Engineer: The target is a SnoaL-like domain-containing protein from Burkholderiaceae. Its site combines largely hydrophobic loops with nearby strands and a helix.

Target sequence: MSEPNDRTQANADIARIRELIEAWRQAVLAKDVDALLKHYAPDVVVFDVVPPASVAGLAHYRENWQRWFDSMKGPLTFEMREVEVAASGDLAYAHSVNHVAVGEQEDIVRATVCFRKIDGDWRVVHEHASVPLMMDMDPDETS

Starting 80-residue minibinder: GEEQRRKVAEIRVLLSALLDAPFKLGLAINFFLDATKETLKAVDADPSSVSDQYLDDILAMLRFIYSFYQPAKAEDDANN

The predicted pose of the binder on its target:
Amino acid sequence: MSEPNDRTQANADIARIRELIEAWRQAVLAKDVDALLKHYAPDVVVFDVVPPASVAGLAHYRENWQRWFDSMKGPLTFEMREVEVAASGDLAYAHSVNHVAVGEQEDIVRATVCFRKIDGDWRVVHEHASVPLMMDMDPDETS
Amino acid sequence: GEEQRRKVAEIRVLLSALLDAPFKLGLAINFFLDATKETLKAVDADPSSVSDQYLDDILAMLRFIYSFYQPAKAEDDANN
Repeated sequence: MSEPNDRTQANADIARIRELIEAWRQAVLAKDVDALLKHYAPDVVVFDVVPPASVAGLAHYRENWQRWFDSMKGPLTFEMREVEVAASGDLAYAHSVNHVAVGEQEDIVRATVCFRKIDGDWRVVHEHASVPLMMDMDPDETS
Repeated sequence: GEEQRRKVAEIRVLLSALLDAPFKLGLAINFFLDATKETLKAVDADPSSVSDQYLDDILAMLRFIYSFYQPAKAEDDANN
């Protein structure tokens, strides 16, 4: 009853979403806020790692990205690991464990990103990012 | 108003404690602390420039971080 064409379309959609994710990563490395938000829906909902508790739309999210880029002291690296993508019909999600470093500071940022296919284009409609808190302090710096 | 001033006072106390901590914080927390400093400057300049909800979100996150990263306590400041 479910047809092989559904699996073929899902594989094509997964490949397309992986291309969007890589383009997003490159936009982050370029510190290009317009490029990194290019494929977001205008009514996206973001649960970011910093306040506010929820961000609706792109204006505040754009400002946070720009502020972060402007604050950087040192080279930026951004590696996405354990990237998994699933797609079915006009919905998709991806999640990854991102290793982010600026100079000698680093974090792991876990991300889940939800997409909807709108007028033939995949757009981010929801994003949830979290950092695991460092429960053990750096032993070289403190007791 | 008075409720905002109470929130700002608590935010200032927790921010100071975390900035004075003798241990490393990660990228996200340091960015949040720096952004919070900017927010306090905005409130000092114009109390209406920052919503009560945004201050609530900041305070909740500061309280949460403080509960996990309890800086090495100065005995006089910890009230323990």

Analyst: All structures and binding changes here are computed, not measured. I mark the target's residues as such; all others are the binder's. The best design so far serves as the template.

Engineer: The first trial is D76Y, in helix 3, where the aspartate has no stable target contact. What happens?

Analyst: Predicted binding is essentially unchanged, so the template stays. The tyrosine finds no lasting partner either, although N30 gains a hydrogen bond to target Q105.

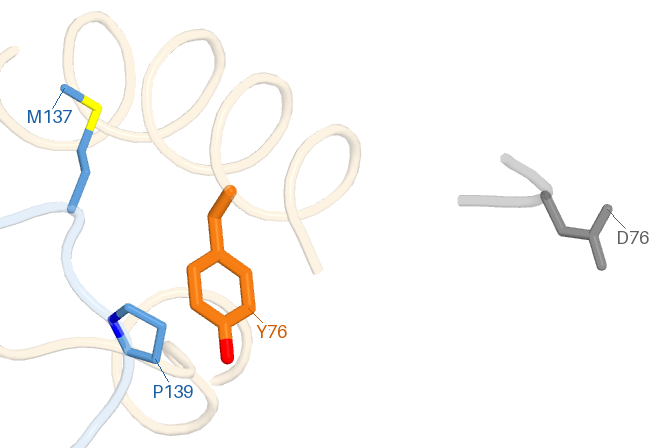
D76Y near target M137 and P139, with the old binder overlaid on the new pose, the old side chain gray, the new orange and target residues blue. Only one of the repeated predictions is pictured each time, with dashes for its possible hydrogen bonds; the description keeps to bonds found in a majority of the models.

Engineer: And L27N? This helix 2 leucine lies against target V100 to V102 and Q105 to D107.

Analyst: The variant is predicted to bind more weakly and cannot be placed reliably. Polar asparagine probably suits the target's valines poorly.

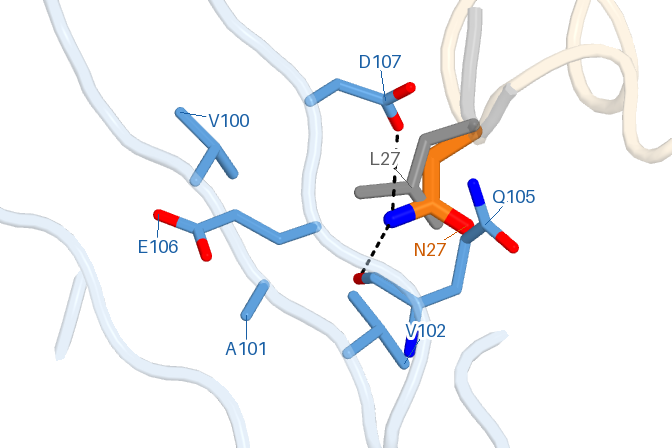
L27N beside target V100, V102 and Q105 to D107.

Engineer: What about G26F+A28D? Loop residue G26 grazes target E106 and D107. A28, in helix 2, meets target V49 and V131, and its backbone hydrogen-bonds to target D107.

Analyst: Predicted binding is far weaker, with no dependable pose. Aspartate may bury a charge beside another acid, or phenylalanine may crowd the loop; neither is isolated.

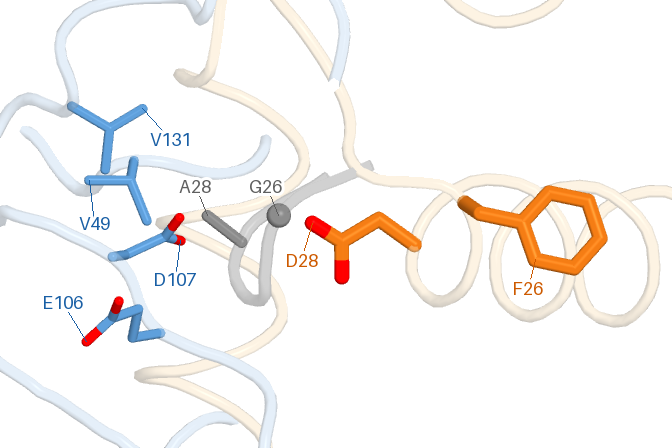
G26F+A28D overlaid on the earlier pose, with target V49, E106, D107 and V131.

Engineer: In F32Y+Y69V, helix 2's F32 touches target P51, and helix 3's Y69 touches target M137.

Analyst: That pair is predicted to be damaging. The pose is uncertain, so an unwelcome hydroxyl at 32 or lost reach at 69 is only a guess.

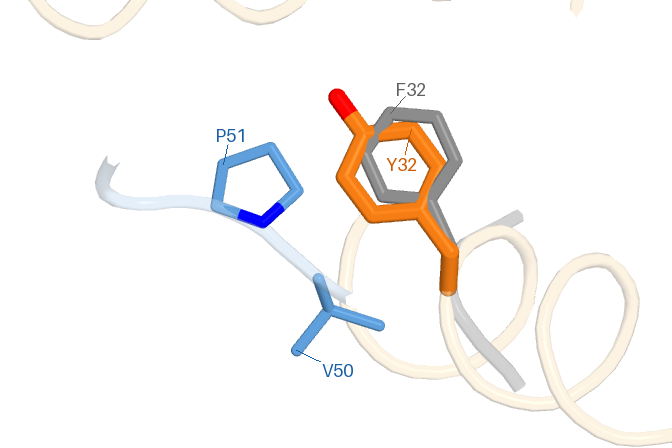
F32Y beside target V50 and P51.

Engineer: How about D57P+F64W, in helix 3? D57 contacts target P51 and hydrogen-bonds to target A53's backbone, while F64 rests on target L133.

Analyst: Predicted binding is reduced, and the binder's placement is unclear. Proline could disturb the helix and remove that bond, though tryptophan's bulk may also matter.

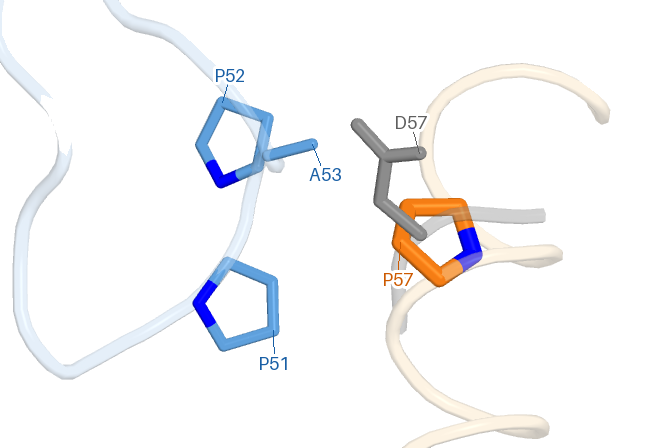
D57P beside target P51, P52 and A53.

Engineer: E2D changes a helix 1 residue with no persistent target contact.

Analyst: It is predicted to be tolerated, without benefit. The shorter acid also makes no steady contact, which probably explains that.

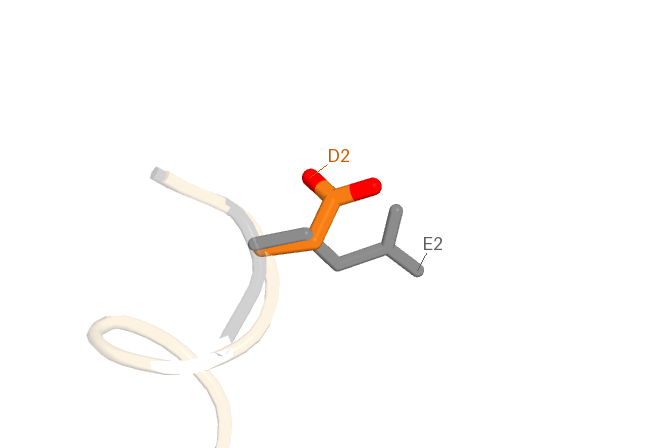
E2D, with the old binder overlaid on the new pose and no target residue nearby.

Engineer: What of L27N+Y69M? L27 covers the target strands around V102, and Y69 meets target M137.

Analyst: It is inferior by the score and lacks a trustworthy pose. L27N alone already lowers predicted binding, so methionine's effect is unclear.

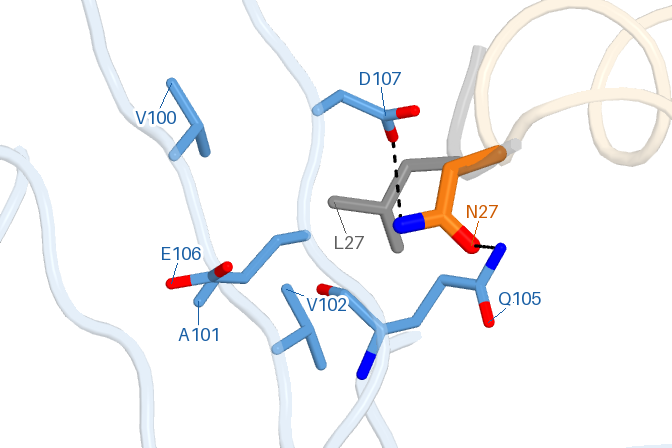
L27N among target V100 to V102 and Q105 to D107.

Engineer: And N30T+F64Y? Helix 2's N30 brushes target Q105, and F64 contacts target L133.

Analyst: Predicted binding is about the same, leaving the starting design as the template. T30 packs against and hydrogen-bonds to target Q105, and Y64 retains target L133, with no evident net benefit.

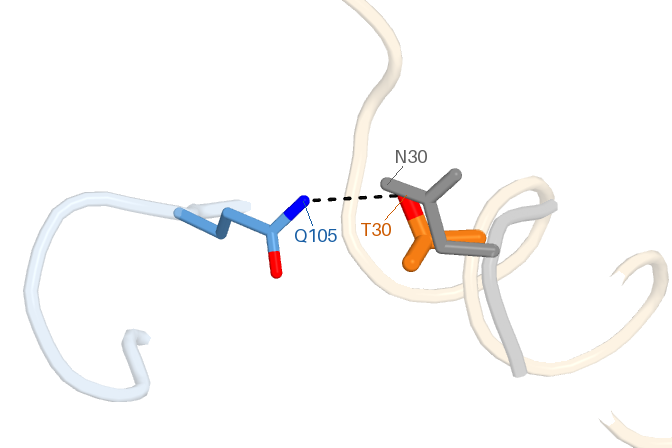
N30T beside target Q105.

Engineer: L25K replaces a loop leucine that only skims target Q105.

Analyst: This variant is predicted to bind more tightly and becomes the template. Lysine has no steady partner, so contacts don't explain it; a charge may suit an exposed position.

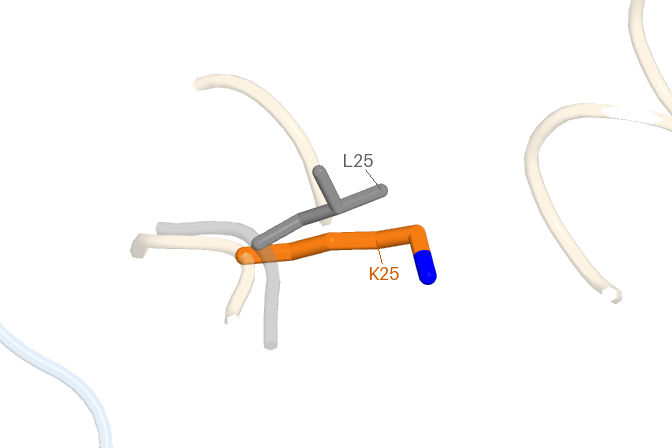
L25K, with no target residue close enough to draw.

Engineer: What does F31Y do? This helix 2 ring sits against target V50, R67 and W68.

Analyst: Predicted binding is stronger, and the mutation is kept. Tyrosine holds target V50 and W68 and trades R67 for S71, while L27 gains a backbone hydrogen bond with target E106. The site may favor a ring with a polar tip.

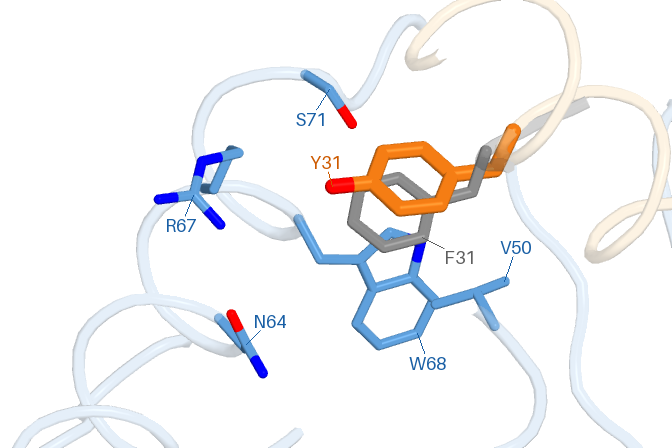
F31Y among target V50, R67, W68 and S71.

Engineer: Consider L27Y+M61V. L27 touches target V100, V102 and Q105 to D107; helix 3's M61 touches target P51.

Analyst: Predicted binding is greatly reduced. Y27 hydrogen-bonds to target W68 but leaves target V100, while V61 still meets target P51. Y31 loses target S71, and F64 loses target L133. The larger ring may shift the interface, though M61V could contribute.

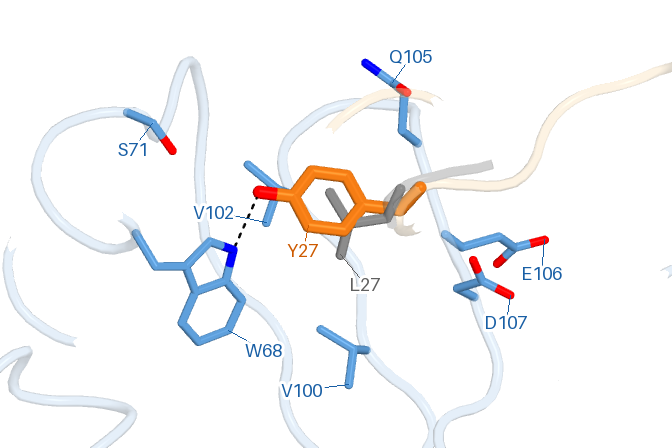
L27Y with target W68, V100, V102 and E106.

Engineer: And I58V+F64V? In helix 3, these contact target P51 and L133, respectively.

Analyst: The pair is predicted to be advantageous and joins the template. V58 keeps target P51, V64 hardly reaches target L133, and F23 loses target M137. These thinner contacts don't account for the gain.

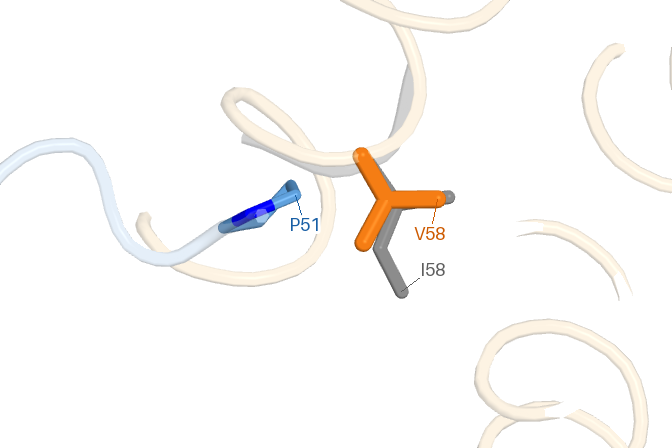
I58V beside target P51.

Engineer: F68A replaces a helix 3 ring lying on target L133.

Analyst: Predicted binding is roughly unchanged, and F68 stays. Alanine still touches target L133, suggesting the ring is dispensable.

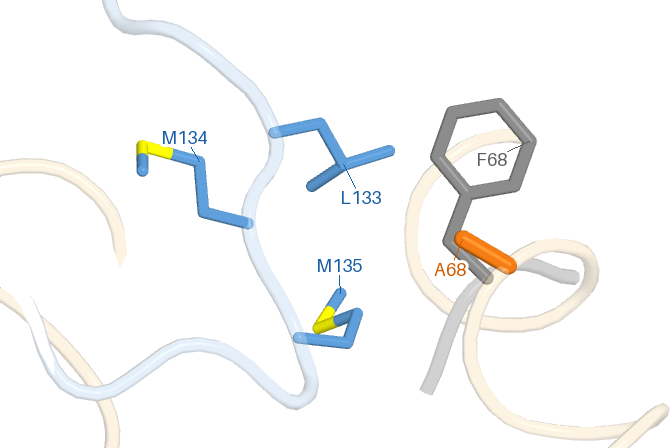
F68A near target L133, M134 and M135.

Engineer: What about A35L, in helix 2, where alanine makes no lasting contact?

Analyst: Predicted binding is improved, so L35 carries forward. It reaches target V50, probably extending the hydrophobic interface. A28 also gains target V131, and Y31 exchanges target S71 for a hydrogen bond to target W68's backbone.

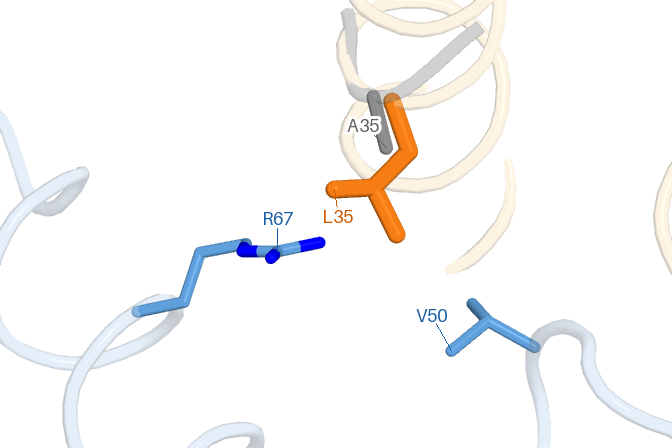
A35L near target V50 and R67.

Engineer: In K24W+Y54V, loop residue K24 grazes target E106 and M137, and helix 3's Y54 covers target P51 and P52.

Analyst: The variant is predicted to bind much more weakly. Neither new residue holds a contact. Aromatic rings pack well on prolines, so losing Y54 is a plausible cause, though not an isolated one.

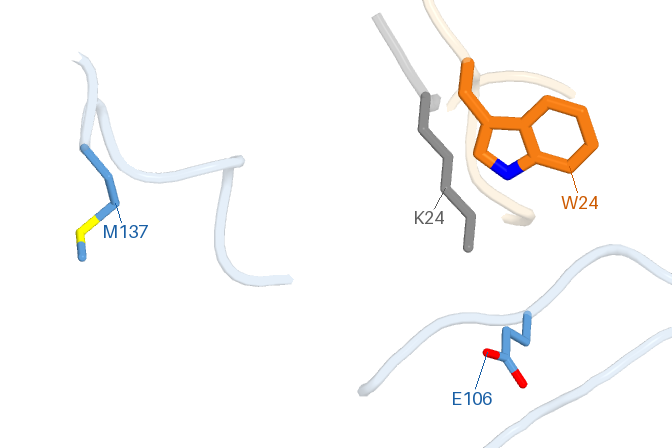
K24W near target E106 and M137.

Engineer: How does V58I+F68V fare? V58 meets target P51, and F68 meets target L133 and M135.

Analyst: It is about level by the score, so the template stands. Both replacements keep those partners, suggesting some latitude in hydrophobic size.

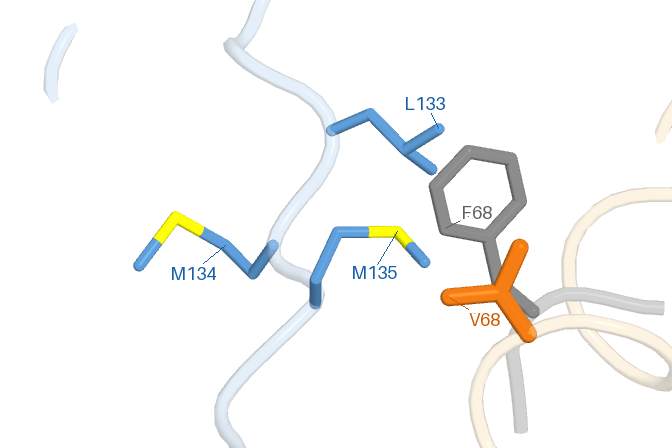
F68V beside target L133, M134 and M135.

Engineer: And V64T+D76Y? V64 lightly touches target L133, and D76 has no steady partner.

Analyst: This pair is superior by the score and becomes the template. T64 remains peripheral, while Y76 packs against target M137 and P139. L19 and P22 gain backbone hydrogen bonds with target S143 and D138, respectively, though Y69 loses its bond to target M134. Tyrosine may steady the target's tail, but D76Y alone is neutral in the starting design, so any benefit seems to depend on T64 or the other retained mutations.

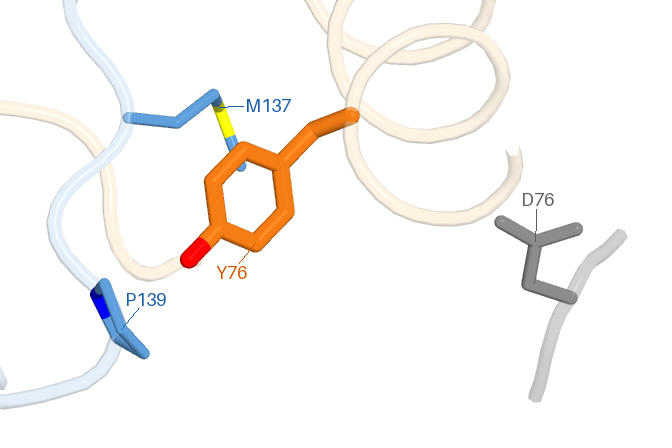
D76Y with target M137 and P139, the old binder overlaid on the new pose.

Engineer: What about F23M+I65M? Loop residue F23 lies on target M135 and M137; helix 3's I65 brushes target L133 and M135.

Analyst: Predicted binding is weaker. M23 keeps only target M135, which M65 just grazes. L19, P22 and Y69 also lose contacts along the target's tail, suggesting the pair loosens that region.

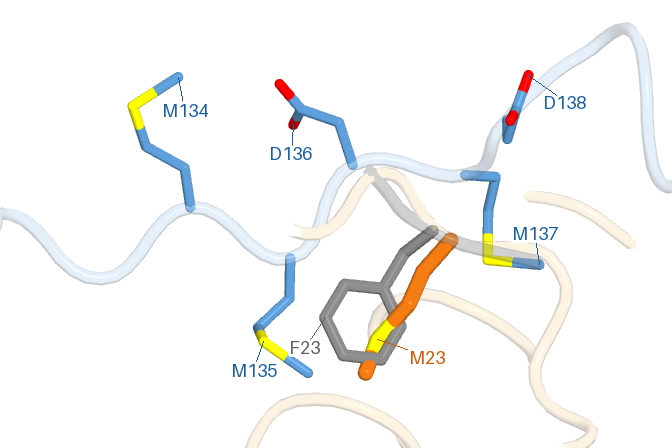
F23M beside target M134 to D138.

Engineer: L19E changes a helix 1 leucine that touches target S143 and hydrogen-bonds to it through the backbone.

Analyst: It is predicted to be tolerated, but is not retained. E19 only skims target T142, while K24 gains a salt bridge with target E106, perhaps offsetting the loss.

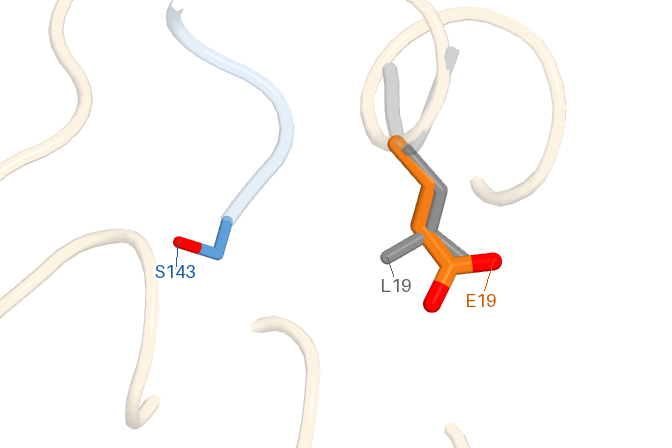
L19E near target S143.

Engineer: Which design is best overall?

Analyst: The one carrying L25K+F31Y+A35L+I58V+F64T+D76Y. Its predicted binding is far stronger than the starting design's, and its interface is modelled with confidence.

Its sequence: GEEQRRKVAEIRVLLSALLDAPFKKGLAINYFLDLTKETLKAVDADPSSVSDQYLDDVLAMLRTIYSFYQPAKAEYDANN

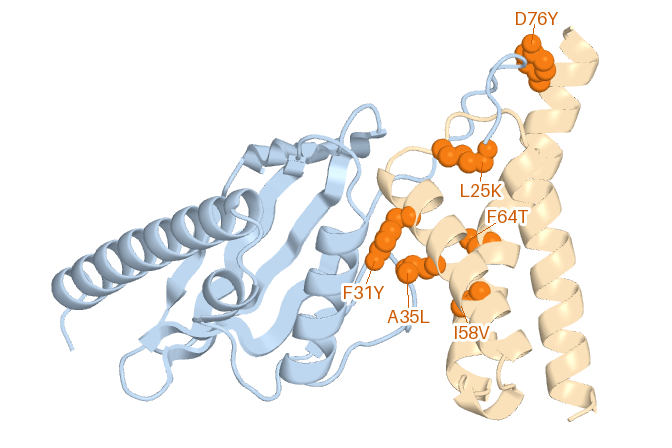
The final complex, with the target pale blue, the binder pale orange and side chains differing from the start as orange spheres.

Engineer: What does this target want from a binder?

Analyst: The predictions favor a mostly hydrophobic face. Against the target's strands, that means leucine at 27 and probably a small residue at 28, both hydrogen-bonding through the backbone to target D107. Around target V50, they favor tyrosine at 31 and leucine at 35.

Aromatic F32 and Y54 and nonpolar V58 and M61 surround target P51, with D57 supplying a hydrogen bond nearby. Aromatics at 23, 69 and, depending on context, 76 meet the target's methionine-rich tail. Positions 64 and 68 accept smaller side chains, and 25 favors lysine over leucine.

The predictions argue against asparagine at 27. Less certainly, because the mutations come in pairs, they discourage large rings at 26 or 27, an acid at 28, proline at 57, and removing the rings at 23 or 54.